Q: An aspartate sits among leucine, valine and isoleucine on one helix of the target, a death-on-curing family protein from Leptospira. How does a nanobody meet it?

The target: MLDETIFLSIEDVILIHKNQIELYGGAAEIRDHGLLESAINQPMTTFDSVYLHTSLFDKAAAYLYYLCKNHPFLDGNKRVALASSLVFLDINGYDIIDPNEILYNFVIGVAEGKFKLEEIKTTLESLAKLNL

The starting nanobody: EVQLVESGGGLVQPGGSLRLSCAASGFTRGRGVMGWFRQAPGQEREFVAWIVSSIDMTYYSDSAKGRFTISRDNAKNTVYLQMNSLKPEDTGVYFCAKSGTLEEFLTGPESWGQGTQVTVSS

Co-folded model of the target and the binder:
């Protein structure tokens, strides 16, 4: 099996954000296009043709972290950060199962600067179930 | 190569229900995005619903919202469309589709099933 990652485009993240705004409310406006592009490009960033974020869970953590940190939308940045991370994992074959509903408070902690990328990776990985 | 096999279509009275199934096989990359389009006689194929997670990440066309439910059994690589309160305007061929990303799904899915006929008439 080829290990070829399916990444989210900026258009994918905008669709995810729109979905979250439609479900939970808020303004759909992008606050800063440059910061959005920067966040979306982080998971595919390389140095000398080696990914900075090497595993799928490293890449998922980067989506969550940088969308939270960069705050590219007017509203719903925490929601789109989590949703984008989960969509990325789902399209790459991993379900996230959160029966104790820990991810809501966890994402608040990410947005408040309480968690590093490694902690986000570990949390997502602990909840993941491969379905391939 | 990716294969998508639909089933569950048929003839039903207005107000009735049908459940469509789409079994996917042959993919060598990640699971991607799956969902449904439909095509009424003389019309262009139109989006119905997509799913990336059985719980939180579903999306419906305006005509499907509130009446149709998309779901997924990841162990069987199967996507379902539960259609309730069917109306004559829901008549058409329902196609399962798959793509790598959400944007690709809405603009041009990579893979299509052969379609299953749904007819709603009194």
């Amino acid at each position: 099996m080829l290990d070829e990652t399916i990444f989210l485009s900026i258009e994918d993240v905008i669709l995810i954000h729109k979905n979250q705004i439609e479900l939970y409310g808020g303004a759909a406006e992008i606050r800063d296009h440059g910061l959005l592009e920067s966040a979306i490009n982080q998971p595919m960033t390389t140095f000398d043709s080696v990914y900075l974020h090497t595993s799928l869970f490293d890449k998922a953590a980067a989506y969550l972290y940088y969308l939270c940190k960069n705050h590219p939308f007017l509203d719903g940045n925490k929601r789109v950060a989590l949703a984008s991370s989960l969509v990325f994992l789902d399209i790459n074959g991993y379900d996230i199962i959160d029966p104790n509903e820990i991810l809501y408070n966890f994402v608040i902690g990410v947005a408040e600067g309480k968690f590093k990328l490694e902690e986000i990776k570990t949390t997502l990985e602990s909840l993941a179930k491969l379905n391939l | 190569e990716v294969q998508l096999v639909e089933s569950g279509g048929g003839l039903v009275q207005p107000g009735g229900s049908l459940r469509l199934s789409c079994a996917a096989s042959g993919f060598t990359r990640g699971r991607g995005v799956m969902g449904w389009f439909r095509q009424a006689p003389g019309q262009e194929r139109e989006f119905v619903a997509w799913i990336v997670s059985s719980i939180d990440m579903t999306y419906y066309s305006d005509s499907a919202k509130g009446r149709f439910t998309i779901s997924r059994d990841n162990a069987k690589n199967t996507v379902y469309l539960q259609m309730n309160s069917l109306k004559p305007e829901d008549t058409g061929v329902y196609f399962c589709a798959k793509s790598g990303t959400l944007e690709e799904f809405l603009t041009g899915p990579e893979s299509w099933g052969q379609g299953t006929q749904v007819t709603v008439s009194s």

A: Numbering sequentially along each chain, that is target Asp90, which meets the binder's CDR1 and CDR2 loops, while CDR3 lies by target Asp12. All structures and binding outcomes here are computed, not measured. Each mutant builds on the template, the best design so far, and only improvements carry forward.

Q: Take glycine in place of Arg29, tryptophan in place of Ser53, alanine in place of Gly100 and leucine in place of Glu103. Arg29 touches target Ile6, and Glu103 target Glu11 and Asp12. Does this strengthen or weaken the complex?

A: It is predicted to do neither. Gly29 loses target Ile6, but Leu103 keeps both contacts, probably because the hydrogen bond to target Asp12 comes from its backbone.

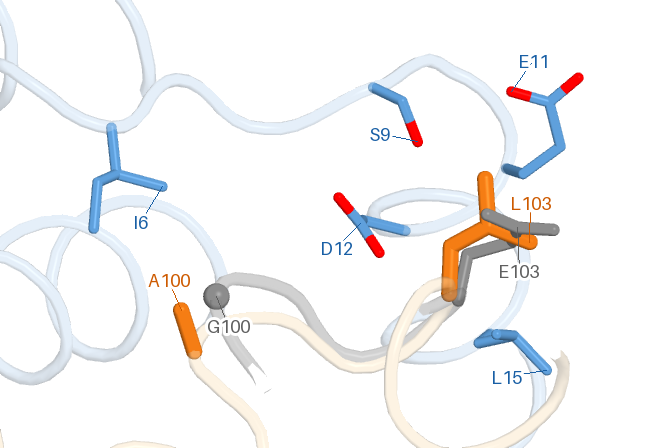
Leucine in place of Glu103 and alanine in place of Gly100, old side chains gray and new orange, with target Ile6, Glu11 and Asp12 in blue. Dashes in these pictures mark polar contacts in a single prediction; a bond that most other predictions lack is treated as absent in the text.

Q: Consider histidine in place of Arg31 and tyrosine in place of both Met57 and Leu102. Arg31 forms salt bridges with target Asp90 and Asp95; the others touch target Ile16. Does this mutant hold on more tightly?

A: Seemingly not; its predicted grip loosens greatly. No reliable pose emerges, so contacts cannot explain why.

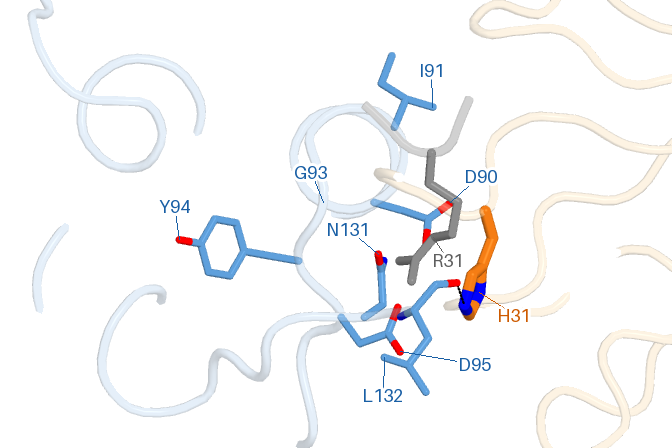
Histidine in place of Arg31, near target Asp90 and Asp95.

Q: Try phenylalanine in place of Tyr59, which grazes target Asn19, and tryptophan in place of Leu102, which contacts target Asp12 and Ile16. Tell me whether it gains or loses affinity.

A: It loses predicted affinity. Trp102 also reaches target Leu15 and Val87, but the pose shifts and binder Glu103 and Leu106 lose their contacts. The large ring may displace its neighbors.

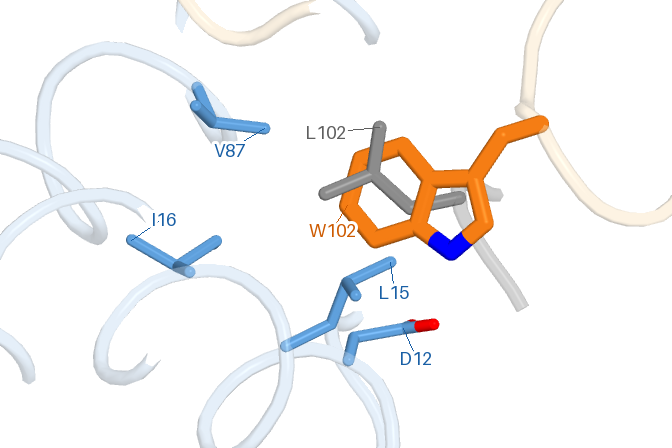
Tryptophan in place of Leu102, near target Leu15 and Val87.

Q: I only have budget for mutants with a predicted gain in binding. Does glycine in place of Ser99, which lacks steady contact, qualify alongside proline in place of Leu102, whose backbone bonds to target Asp12?

A: It qualifies; predicted binding goes up, and this becomes the template. Pro102 rests on target Val87, binder Thr101 hydrogen-bonds to target Asp12, and binder Trp50 and Tyr59 meet target Leu15. Flexible glycine and rigid proline may reshape the loop together.

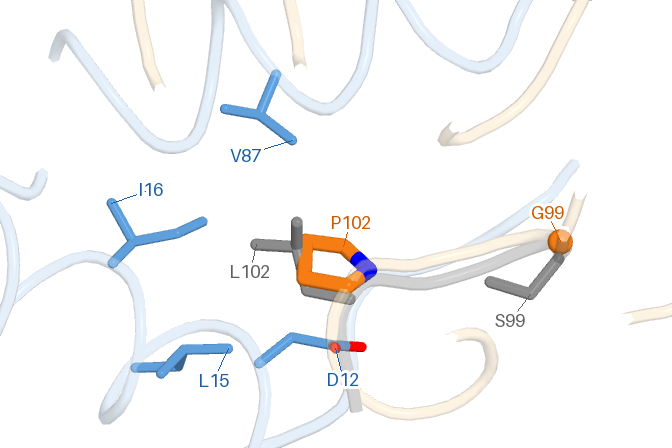
Proline in place of Leu102 and glycine in place of Ser99, with target Asp12 and Val87.

Q: Take valine in place of Ile55, tyrosine in place of Glu103 and isoleucine in place of Leu106. Ile55 covers target Ala83, Leu86 and Val87, Glu103 meets target Glu11 and Asp12, and Leu106 grazes target Leu15. Is binding up, down or flat?

A: Up, by prediction, making this the template. Tyr103 keeps the old contacts, Val55 retains target Leu86, and binder Gly32 gains a backbone bond to target Ile91. Removing a negative charge beside acidic residues plausibly helps, though that change is not isolated.

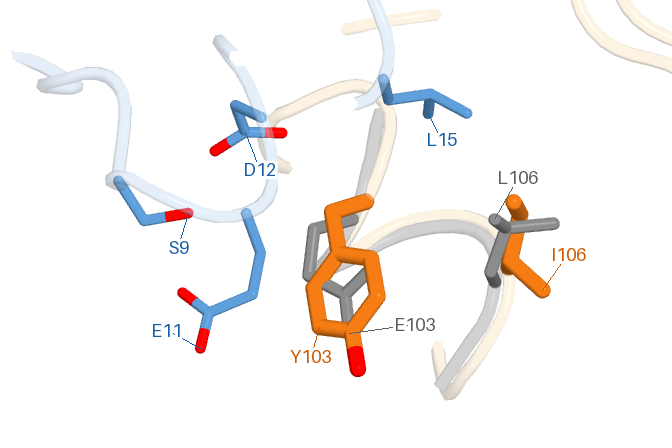
Tyrosine in place of Glu103 and isoleucine in place of Leu106, near target Glu11, Asp12 and Leu15.

Q: Consider tryptophan in place of Gly32 and asparagine in place of both Ser54 and Thr58. Gly32 bonds to target Ile91 and Ser54 to target Asp90; Thr58 brushes target Asn19. Does the complex strengthen or weaken?

A: The modelled complex weakens sharply, although both asparagines form new hydrogen bonds. Trp32 trades its backbone bond for contact with target Ile6, perhaps because it cannot fit where glycine does.

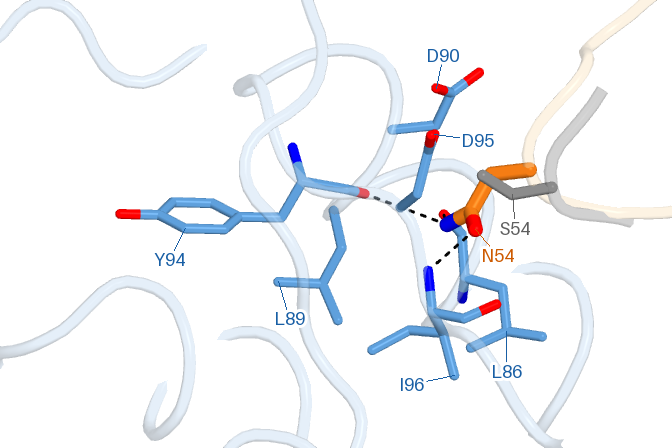
Asparagine in place of Ser54, near target Leu86, Asp90 and Asp95.

Q: Try valine in place of Gly32, glutamate in place of Val33 and aspartate in place of Tyr103. The first two adjoin target Ile91, the third target Glu11 and Asp12. Does it hold more tightly?

A: Seemingly not; its computed grip is far looser. The pose shifts, with Glu33 near target Asp90 and Asp103 near target Asp12, suggesting charge repulsion.

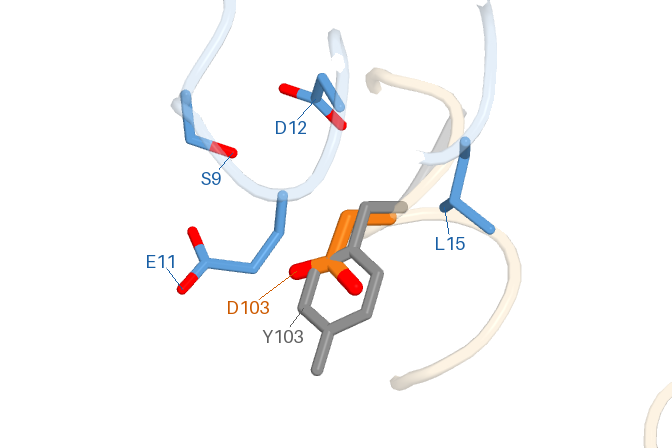
Aspartate in place of Tyr103, near target Glu11 and Asp12.

Q: Take isoleucine in place of Arg29, arginine in place of Gly100 and alanine in place of Pro102. Arg29 now lacks steady contact, Gly100 skims target Ile6, and Pro102 touches target Val87. Is affinity gained or lost?

A: Much predicted affinity is lost. Arg100 reaches target Ile6, while Ala102 leaves target Val87 for a backbone bond to target Asp12. Added bulk or lost rigidity may unsettle CDR3.

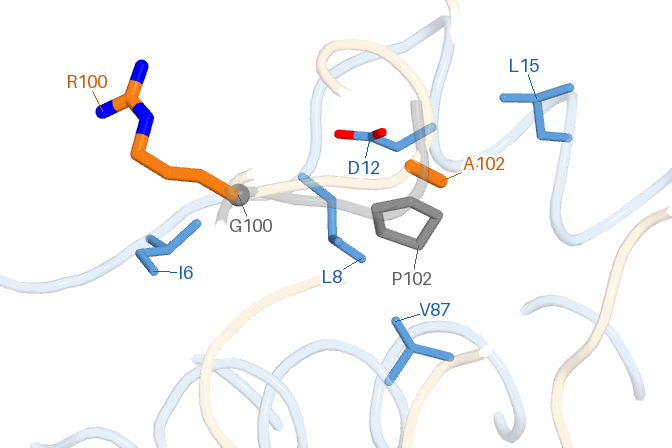
Alanine in place of Pro102 and arginine in place of Gly100, near target Ile6, Asp12 and Val87.

Q: Consider tyrosine in place of Arg31, tryptophan in place of Ser53, isoleucine in place of Val55 and leucine in place of Tyr103. The originals adjoin target Asn92, Asp90, Leu86 and Asp12, respectively. Does this qualify for my budget?

A: It doesn't; predicted binding goes down. Tyr31 meets target Asn131, Leu103 stops packing against target Asp12, and binder Gly32 loses its bond. The contacts single out no cause.

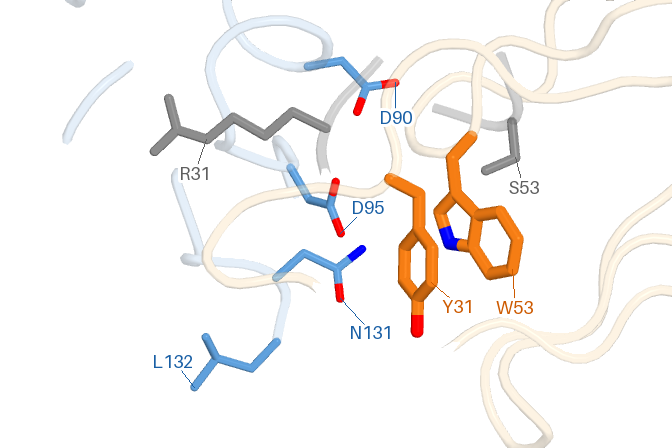
Tyrosine in place of Arg31 and tryptophan in place of Ser53, near target Asp90 and Asn131, with the old binder overlaid on the new pose.

Q: Answer up, down or flat for glutamate in place of Arg29, which has no steady partner, with alanine in place of Gly32, which bonds to target Ile91.

A: Down, in the predictions. Neither new residue makes steady contact. Even a methyl group may be too much at position 32, or the added negative charge may suit this acidic target poorly.

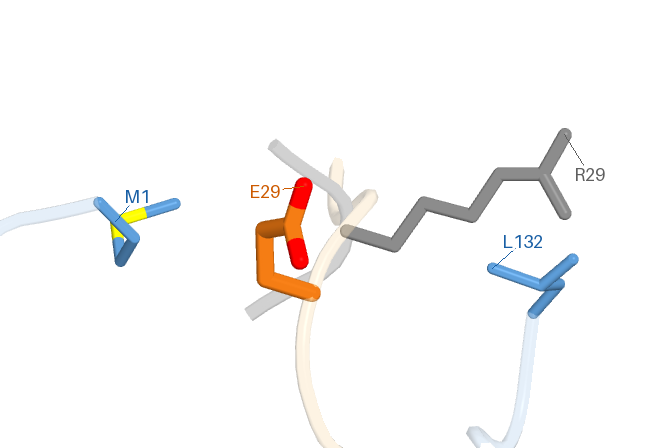
Glutamate in place of Arg29, with target Met1 and Leu132.

Q: Try histidine in place of Ser54, which bonds to target Asp90, and phenylalanine in place of Glu104, which grazes target Asp12. Does that strengthen or weaken the complex?

A: It is expected to weaken it severely. The pose is too uncertain for contacts to supply a reason.

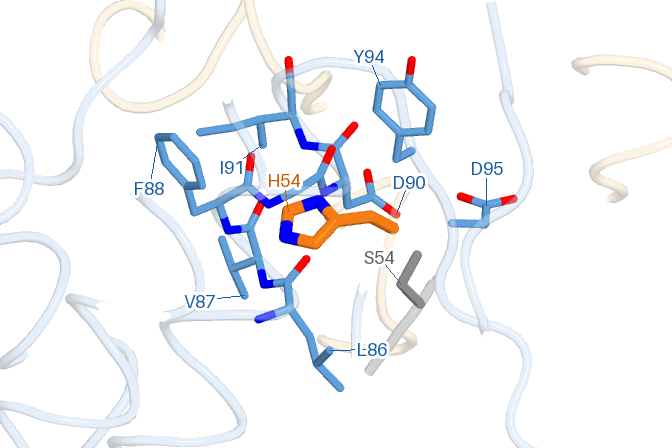
Histidine in place of Ser54, overlaid on the template's pose near target Asp90 and Asp95.

Q: Take isoleucine in place of Val33, arginine in place of Val52 and tyrosine in place of Ser54. Val33 brushes target Ile91; the others contact target Asp90. Is the hold tighter?

A: Seemingly not; the modelled grip loosens greatly, despite a salt bridge from Arg52 to target Asp90. The pose shifts, Tyr54 loses serine's hydrogen bonds, and binder Met57 leaves target Ile16. The larger side chains probably crowd CDR2.

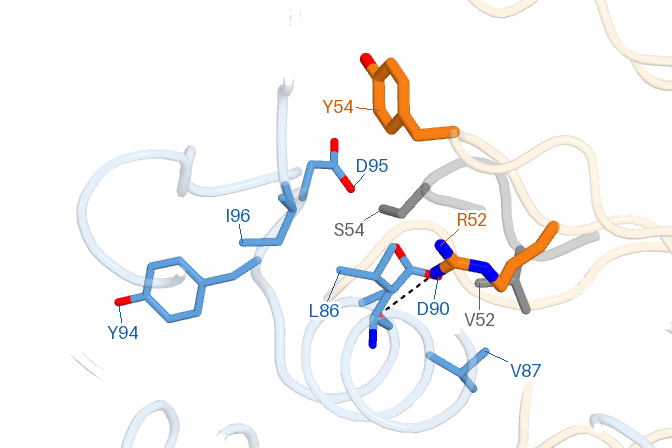
Arginine in place of Val52 and tyrosine in place of Ser54, near target Leu86, Asp90 and Asp95.

Q: Consider asparagine in place of Arg31, leucine in place of Gly32, phenylalanine in place of Ser54 and glutamate in place of Gly100. The originals adjoin target Asn92, Ile91, Asp90 and Ile6, respectively. Does it gain or lose affinity?

A: It loses computed affinity. Phe54 reaches target Asp95 and Asn131, but the pose moves and binder Val52 and Pro102 leave target Val87. Bulk may pry apart that nonpolar packing.

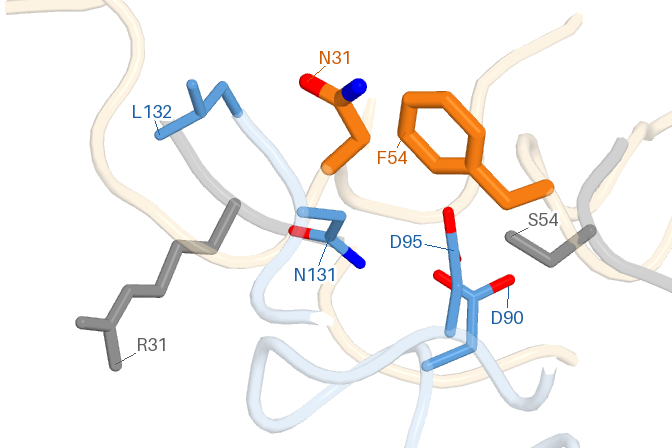
Asparagine in place of Arg31 and phenylalanine in place of Ser54, near target Asp90 and Asp95, with the old binder overlaid on the new pose.

Q: Try histidine in place of Thr58, phenylalanine in place of Tyr59, tryptophan in place of Thr101 and leucine in place of Tyr103. Thr58 grazes target Asn19, Tyr59 touches target Leu15, and the others hydrogen-bond to target Asp12. Does it qualify for my budget?

A: It doesn't; predicted binding falls steeply. His58 bonds to target Asn19 and Trp101 meets target Ile6 and Ile91, but the bonds to target Asp12 vanish, likely unmooring CDR3.

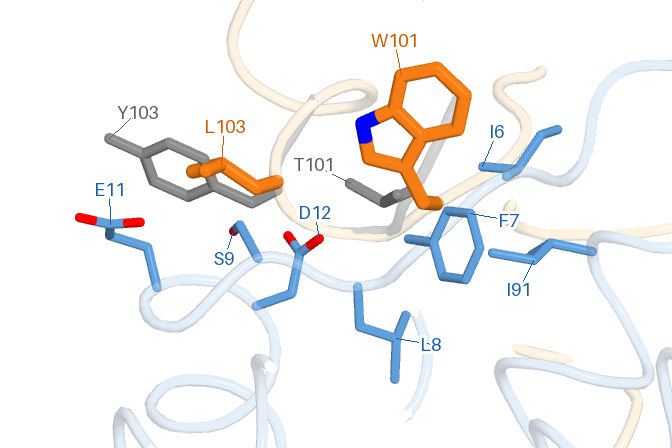
Tryptophan in place of Thr101 and leucine in place of Tyr103, near target Ile6, Asp12 and Ile91.

Q: Take isoleucine in place of Val55, which touches target Leu86, and phenylalanine in place of Tyr103, which touches target Glu11 and Asp12. Up, down or flat?

A: Flat, as modelled, so the template stays. Ile55 adds target Ala83 and Val87 without evident benefit. Phe103 keeps tyrosine's contacts, suggesting the hydroxyl is dispensable.

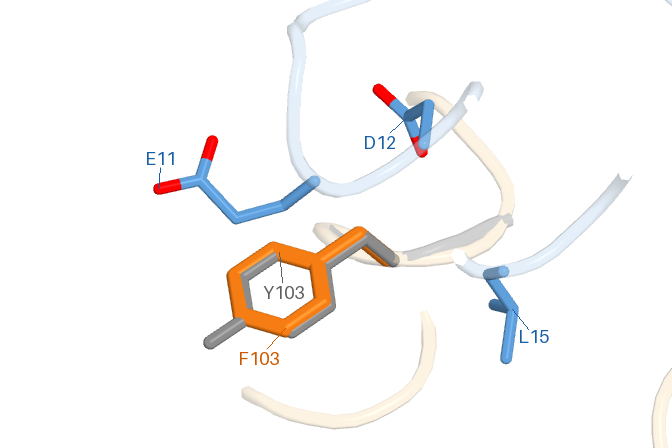
Phenylalanine in place of Tyr103, near target Glu11 and Asp12.

Q: Consider histidine in place of Arg31, leucine in place of Met34, tryptophan in place of Ser53 and proline in place of Gly100. Arg31 touches target Asn92, Met34 has no steady partner, and Ser53 and Gly100 skim target Asp90 and Ile6, respectively. Does the complex strengthen or weaken?

A: It is predicted to strengthen, making this the template. Pro100 settles against target Ile6, while binder Arg29 and Val55 gain hydrogen bonds to target Glu4 and Asp90, respectively, though binder Gly32 and Ser54 lose some bonding. Proline may stiffen CDR3 usefully, but no mutation earns sole credit.

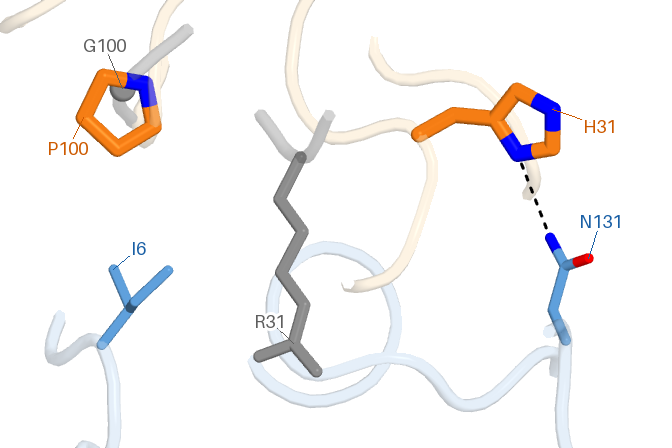
Histidine in place of Arg31 and proline in place of Gly100, near target Asn131 and Ile6, with the old binder overlaid on the new pose.

Q: Where does that leave the design?

A: This template is the overall best, with far better predicted binding than the start. It carries His31, Leu34, Trp53, Val55, Gly99, Pro100, Pro102, Tyr103 and Ile106.

Its sequence: EVQLVESGGGLVQPGGSLRLSCAASGFTRGHGVLGWFRQAPGQEREFVAWIVWSVDMTYYSDSAKGRFTISRDNAKNTVYLQMNSLKPEDTGVYFCAKGPTPYEFITGPESWGQGTQVTVSS

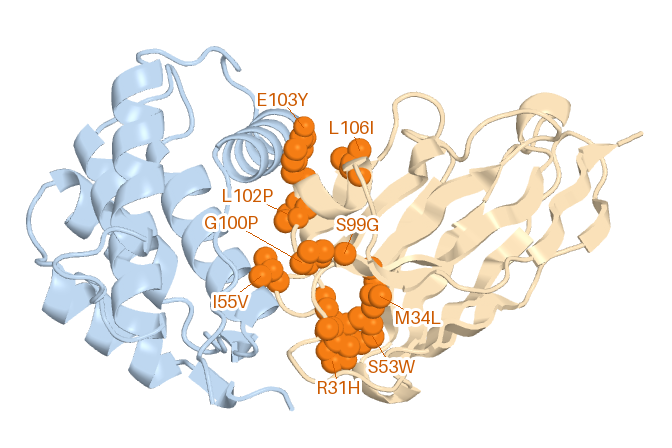
The final complex, target pale blue and binder pale orange, with side chains that differ from the start as orange spheres.

Q: What does this target want from a binder?

A: The predictions favor compact nonpolar side chains on its hydrophobic patches: binder Val52, Val55 and Pro102 on target Val87, Pro100 on target Ile6, and Ile106 on target Leu15. Binder Met57 and Tyr59 extend the packing to target Ile16 and Lys18. Small hydroxyl-bearing residues suit the aspartates, with binder Thr101 bonding to target Asp12, and Ser54 to target Asp95 and, through its backbone, Asp90. An uncharged aromatic ring suits binder position 103.

They disfavor replacing binder Gly32, adding bulk at binder positions 52, 54, 101 or 102, and putting acids beside target Asp12 or Asp90. These are inferences from combined mutations, in which extra contacts often fail to make up for a disturbed fit.